Mutations in a minibinder designed against a Bacillales GNAT domain protein

The target is an acetyltransferase (GNAT) domain-containing protein from Bacillales, or possibly one domain of it.

Target sequence: MDYMIRLANEKDAEELSRLNQEFNGGERQPTTRIIESFNNNNELVTVAFLKDKLVGFACGQIYRSFCYSVAQGEITELYIEDHARRHGIASSLIDEYHLVPFCVISTFLLRTS

The site comprises a strand running from Gln72 to Ile80, the loop from Arg85 to Gly88, and helical residues including Phe23, Asn24, Ser91 and Ile94. The 91-residue binder meets it mainly through its second helix and third strand.

Starting binder sequence: GELVITKKDGITTLEMEIESDEDQKRLFDAIREQARLQGVDPDDIDPPFDVIEALMHKAKKNGYNLRVMYIPKPIKNTLHVLLVISPIPIQ

Structure prediction before any mutation:
Amino acid sequence: MDYMIRLANEKDAEELSRLNQEFNGGERQPTTRIIESFNNNNELVTVAFLKDKLVGFACGQIYRSFCYSVAQGEITELYIEDHARRHGIASSLIDEYHLVPFCVISTFLLRTS
Amino acid sequence: GELVITKKDGITTLEMEIESDEDQKRLFDAIREQARLQGVDPDDIDPPFDVIEALMHKAKKNGYNLRVMYIPKPIKNTLHVLLVISPIPIQ
Repeated sequence: MDYMIRLANEKDAEELSRLNQEFNGGERQPTTRIIESFNNNNELVTVAFLKDKLVGFACGQIYRSFCYSVAQGEITELYIEDHARRHGIASSLIDEYHLVPFCVISTFLLRTS
Repeated sequence: GELVITKKDGITTLEMEIESDEDQKRLFDAIREQARLQGVDPDDIDPPFDVIEALMHKAKKNGYNLRVMYIPKPIKNTLHVLLVISPIPIQ
């Protein structure tokens, strides 16, 4: 299965609004709110595409402390549409965080580095 | 490290300091068991985070959030991992 992973950007806001409603229910988040979030928080969102359609996302929070040379991480949301589930896409979404400096969300074991 | 599982006030926590590949395997085996308890069959799912996605998705339908926290310990060259399943707040 051919899919592509990257960090989200503002152009993804409409599709992220759709996926979030599928995942969390309730009213759909306005795209302006999602775009504002990209500009002004510690949240990093990764997105997955299948045939140029956004099919999944992950939300990671990065917490820095002067006490450590690397940041702490938290995965708070991870969602794949049903038809795309179970093909390694979720794992690839999390692995994408290795490209973020000081992030240890997807680091398997520190001792191997 | 020691795998610690706690259940209190509707919150389930899996916590472990990962010191080796075996520790990591033990943690992911425990996550597969949590998926089973939530009604997800993990046996047909190979990638570890695909299991976590399936668990998170099922937990959400059951009224729970799942979070995974990573706390690196650079001096010891270990990784502290905390997985928390907690009730979704009202609203």

All structures, and the effects of all mutations, are computed predictions rather than measurements. Mutations are in the binder, and each variant is made from and compared with the reference, the best design up to that point.

Pro74His is predicted to weaken binding. The loop proline only grazes target Tyr68, Ser69 and Val70, and the variant has no reliable placement on the target. Such light contact explains little, though proline's rigidity may help shape the loop.

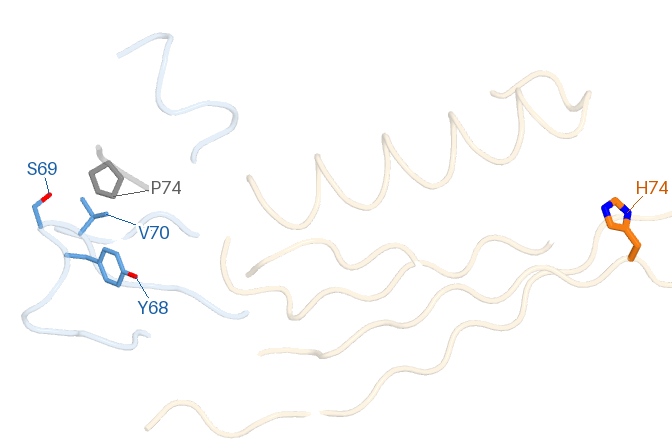
Pro74His overlaid on the reference pose near target Tyr68, Ser69 and Val70, with the old side chain gray, the new one orange and target residues blue. Here and below, any dashes link polar atoms that lie close in one sampled model; the text follows the consensus of the predictions, so the two can differ.

Ile18Met is expected to reduce affinity greatly. Ile18, in the second strand, has only marginal contact with target Leu109. Its branched side chain may support the binder's sheet better than flexible methionine does.

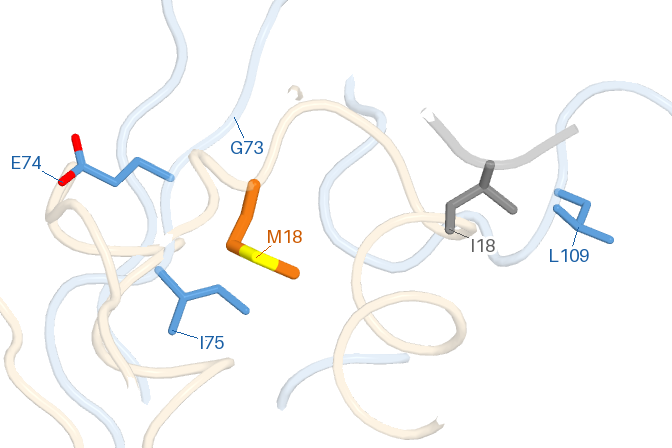
Pro47Leu's position aside, this close-up shows Ile18Met with target Ile75 and Leu109.

With Pro47Leu, predicted binding is stronger, and the variant becomes the reference. The loop proline rests against target Gly88, whereas leucine just brushes Gly88 and Ser91. Hydrogen bonds are also lost, from the binder's Phe49 backbone to target Ser91 and from Asp50 to the target backbone at His87 and Ala90. The contacts therefore do not explain the gain.

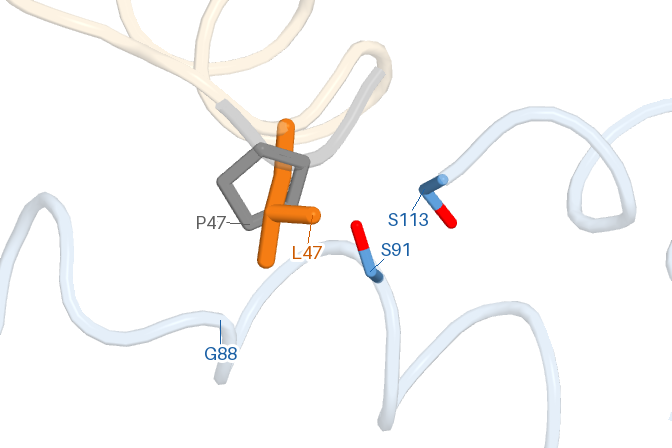
Pro47Leu with target Gly88, Ser91 and Ser113.

Glu53Leu with Asn77Ile ranks far lower. In the second helix, Glu53 lies against target Leu78, Tyr79 and Ala90, hydrogen-bonds to the Ile80 backbone and forms a salt bridge with Arg85. Leucine can make neither polar interaction. This seems the likelier cause, since Asn77 in the fourth strand scarcely reaches target Phe108, but the mutations are not separated.

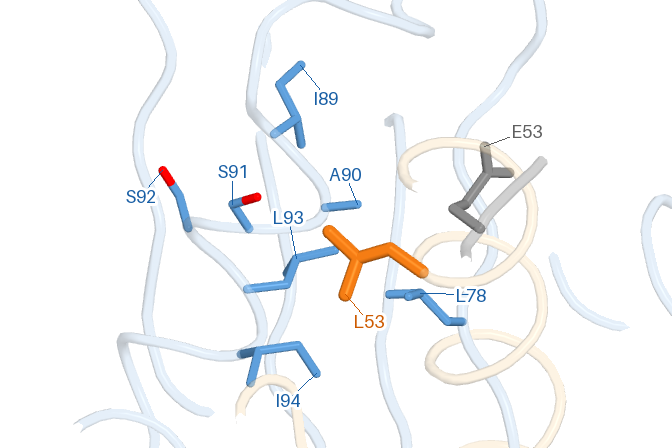
Glu53Leu overlaid on the reference pose near target Leu78, Ala90 and Ser91.

Lys60Leu is predicted to diminish binding sharply. Further along the same helix, lysine lays its chain against target Phe23 and hydrogen-bonds to Asn24. Leucine keeps the hydrocarbon character but lacks the reach and the amino group, suggesting that the polar tip matters.

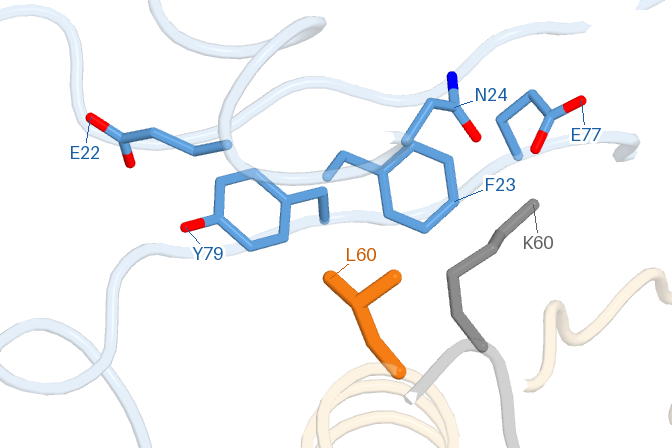
Lys60Leu with target Phe23, Asn24 and Glu77.

The combination of Ala54Glu, Met69Leu and Tyr70Phe is expected to enhance affinity greatly and is carried forward. Ala54 has no consistent target contact, but glutamate at this helical position lies against target Arg85 and Arg86 and forms a salt bridge with the latter. In the third strand, Leu69 contacts target Glu74 as methionine does. Phe70 retains the backbone hydrogen bond to target Gly73 but loses the tyrosine's packing against Gln72, Gly73 and Ile105.

Elsewhere, binder Lys60 gains a salt bridge with target Glu77, and the binder's Asp41 backbone bonds to target Arg86, while contacts with target Val104 and Leu109 are lost. Added charge pairing is a plausible source of the gain, although no single mutation can be credited.

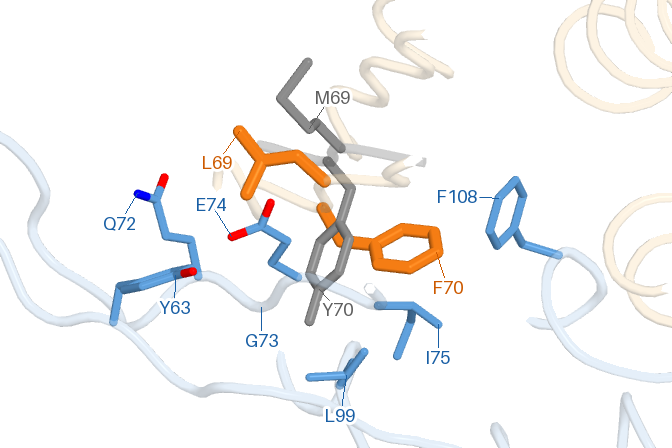
Tyr70Phe and Met69Leu with target Gln72, Gly73, Glu74 and Ile75.

Predicted binding is much weaker with Glu19Pro, Phe49Glu and Leu79Phe together. Helical Phe49 sits on a largely nonpolar target patch of Ala90, Ser91, Ile94 and Leu109, where a carboxylate would probably be costly to bury. Leu79, in the fourth strand, contacts target Cys103 and Phe108, while the loop residue Glu19 has no steady partner. Any of these mutations could contribute.

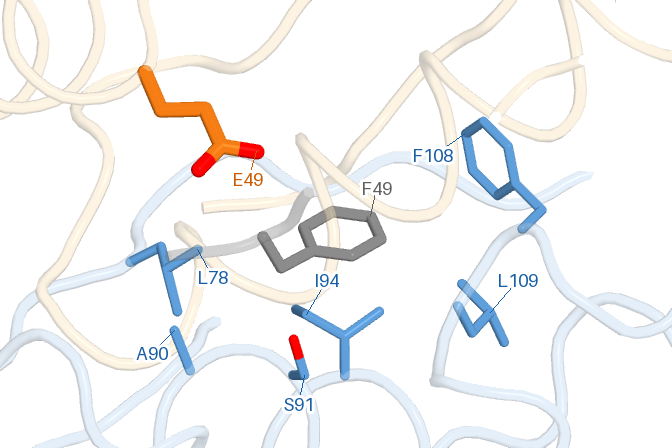
Phe49Glu overlaid on the reference pose near target Ala90, Ser91, Ile94 and Leu109.

Pro74Gln ranks far lower. In this reference the proline rests on target Val70. Both histidine and glutamine fare worse here, consistent with a role for the ring in restraining the loop or providing a compact nonpolar contact.

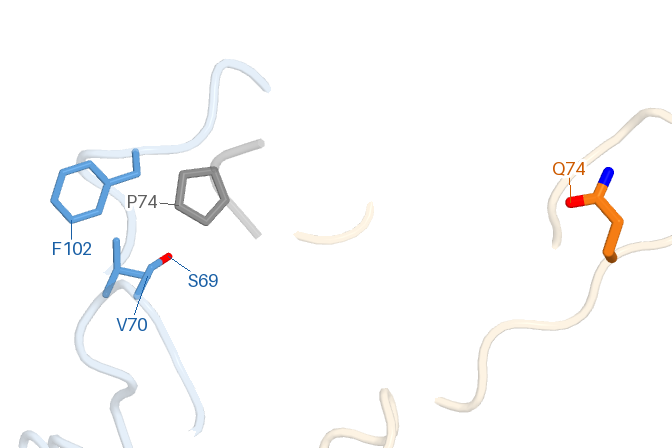
Pro74Gln overlaid on the reference pose near target Ser69, Val70 and Phe102.

Together, Asp50Thr, Arg67Phe and Leu69Gln are predicted to weaken binding substantially. Helical Asp50 hydrogen-bonds to the target backbone at His87 and Gly88, a role for which neutral threonine may be less suited. In the third strand, Arg67 forms a salt bridge with target Glu74 that phenylalanine cannot make, and Leu69 lies against the same glutamate. The individual costs are unresolved.

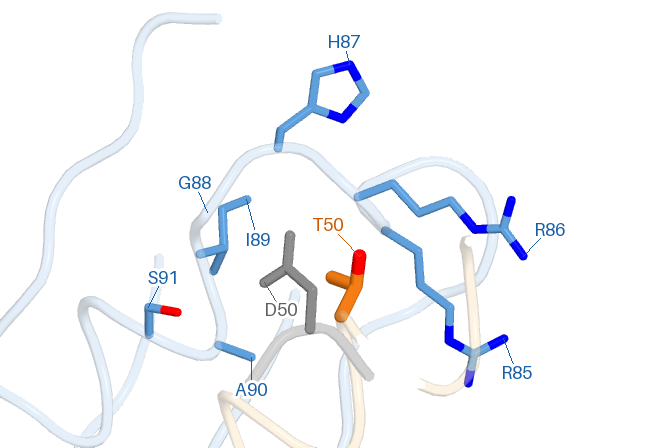
Asp50Thr overlaid on the reference pose near target Arg86, His87 and Gly88.

Val68Phe with Phe70Leu is expected to reduce affinity markedly. These positions pair with the target strand through backbone hydrogen bonds to Ile75 and Gly73, respectively. Such bonds need no particular side chain, so the changes in bulk may disturb the strand's seating indirectly.

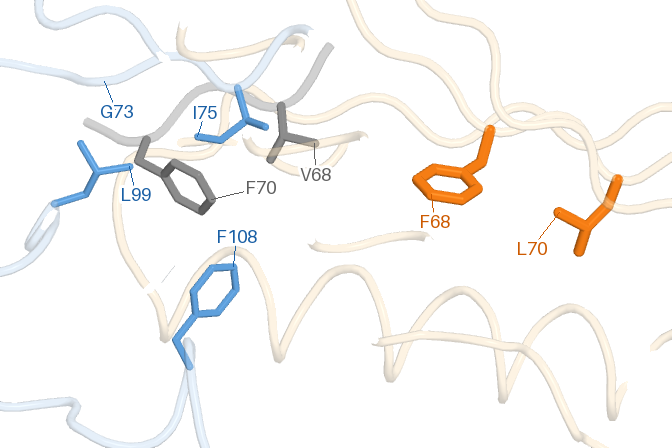
Val68Phe and Phe70Leu overlaid on the reference pose near target Gly73, Ile75 and Phe108.

The variant carrying His57Arg, Lys60Gln and Thr78Ile ranks much lower. Helical His57 contacts target Tyr79 and Arg85, so arginine could bring like charges together. Glutamine cannot reproduce the Lys60 salt bridge with target Glu77. Thr78, in the fourth strand, makes no lasting target contact. Electrostatics may account for the result, though the effects are confounded.

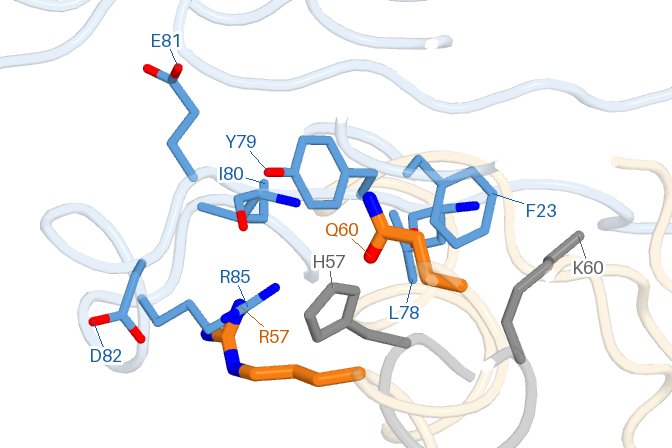
His57Arg and Lys60Gln overlaid on the reference pose near target Phe23, Tyr79 and Arg85.

Glu54Tyr is predicted to diminish binding severely. It replaces the carboxylate paired with target Arg86 by a bulky neutral ring. This supports a preference for an acid beside the target's arginines, although crowding could also contribute.

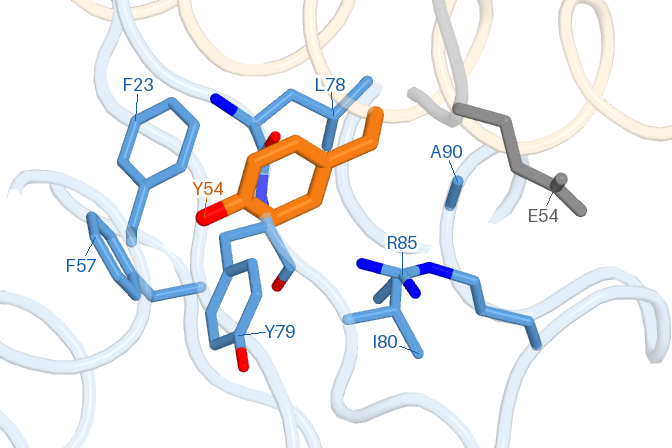
Glu54Tyr overlaid on the reference pose near target Tyr79, Ile80 and Arg85.

With Glu19Phe and Leu79Ala, predicted binding is far weaker. Alanine is probably too short to maintain leucine's contact with target Cys103 and Phe108. Glu19 has no regular target contact, but an effect on the binder's own fold cannot be excluded.

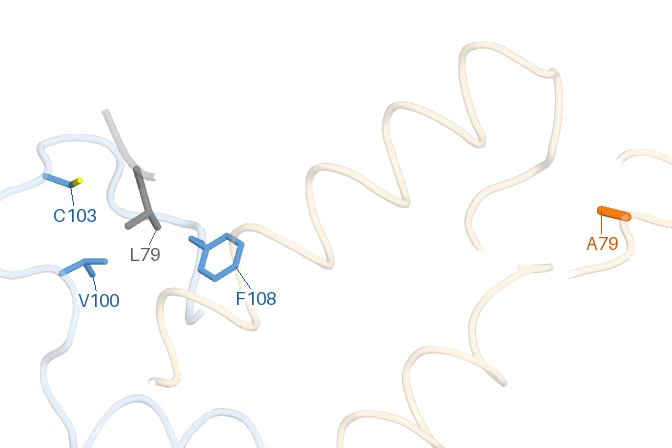
Leu79Ala overlaid on the reference pose near target Val100, Cys103 and Phe108.

Phe49Ser alone is expected to reduce affinity greatly. Small, polar serine cannot cover target Ala90, Ser91, Ile94 and Leu109 as the ring does, which points to a need for hydrophobic bulk here.

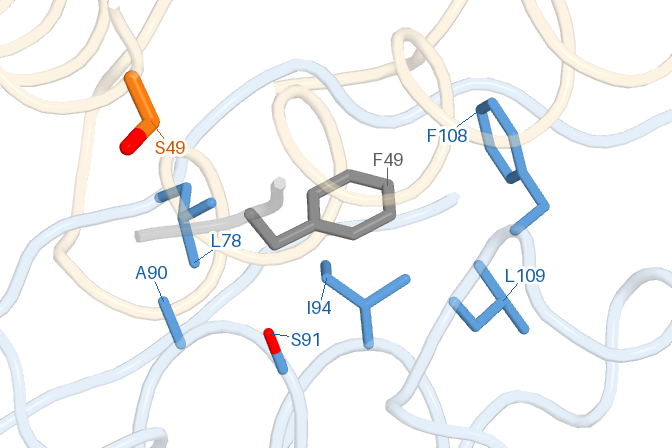
Phe49Ser overlaid on the reference pose near target Ala90, Ile94 and Leu109.

Phe49Ser combined with Phe70Leu also ranks far lower. The ring over target Ile94 is again removed, along with the ring at the position bonded to target Gly73. Because Phe49Ser suffices for a large predicted loss, this says little about Phe70Leu.

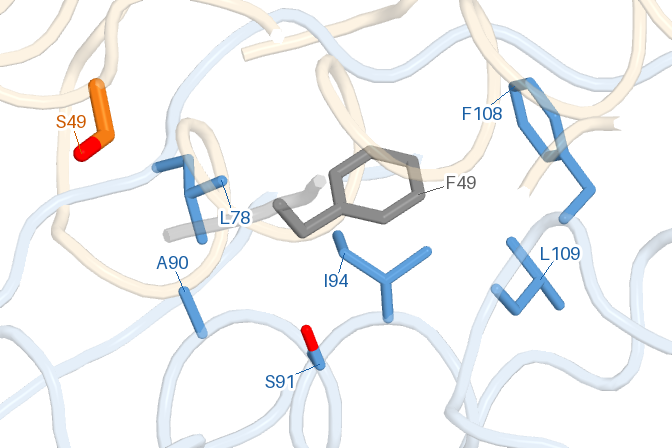
Phe49Ser overlaid on the reference pose near target Leu78, Ser91 and Ile94.

His57Phe with Val68Leu is predicted to strengthen binding and becomes the reference. Phe57 keeps the histidine's contacts with target Tyr79 and Arg85 and also reaches Phe23, while Leu68 preserves the backbone bond to target Ile75. The binder shifts, losing contacts from Asp41 and Glu54 to target Arg86 and from Glu53 to Ala90, although the Glu54 salt bridge survives. Broader aromatic packing may explain the gain, but neither mutation is tested alone.

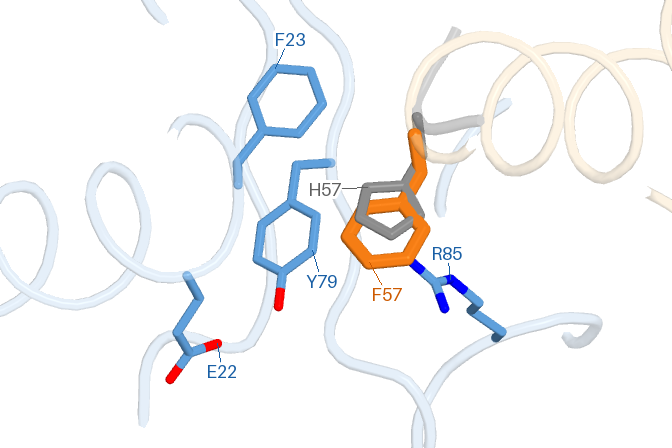
His57Phe with target Phe23, Tyr79 and Arg85.

This last variant is the best overall. It carries Pro47Leu, Ala54Glu, His57Phe, Val68Leu, Met69Leu and Tyr70Phe, ranks far higher than the starting design, and has a confidently predicted interface.

Final binder sequence: GELVITKKDGITTLEMEIESDEDQKRLFDAIREQARLQGVDPDDIDLPFDVIEELMFKAKKNGYNLRLLFIPKPIKNTLHVLLVISPIPIQ

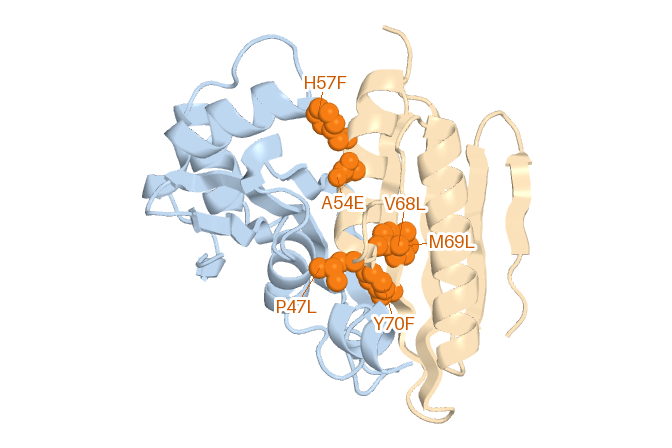
The final complex, with the target pale blue, the binder pale orange and side chains that differ from the start as orange spheres.

For this target, the predictions favor a binder helix combining hydrophobic bulk with well-placed charges. They favor a large nonpolar side chain at position 49 against target Ile94, acids at 53 and 54 facing Arg85 and Arg86, and lysine at 60 reaching Asn24 and Glu77. An aromatic ring at 57 appears to suit target Phe23 and Tyr79. Alongside the helix, the favored design pairs binder positions 68 and 70 with the target strand, sets Arg67 against target Glu74, and retains Ile18, Asp50, Pro74 and Leu79. Single mutations argue against a small polar residue at 49, tyrosine at 54, leucine at 60, methionine at 18, and histidine or glutamine at 74. The remaining preferences rest on combined mutations and are less certain.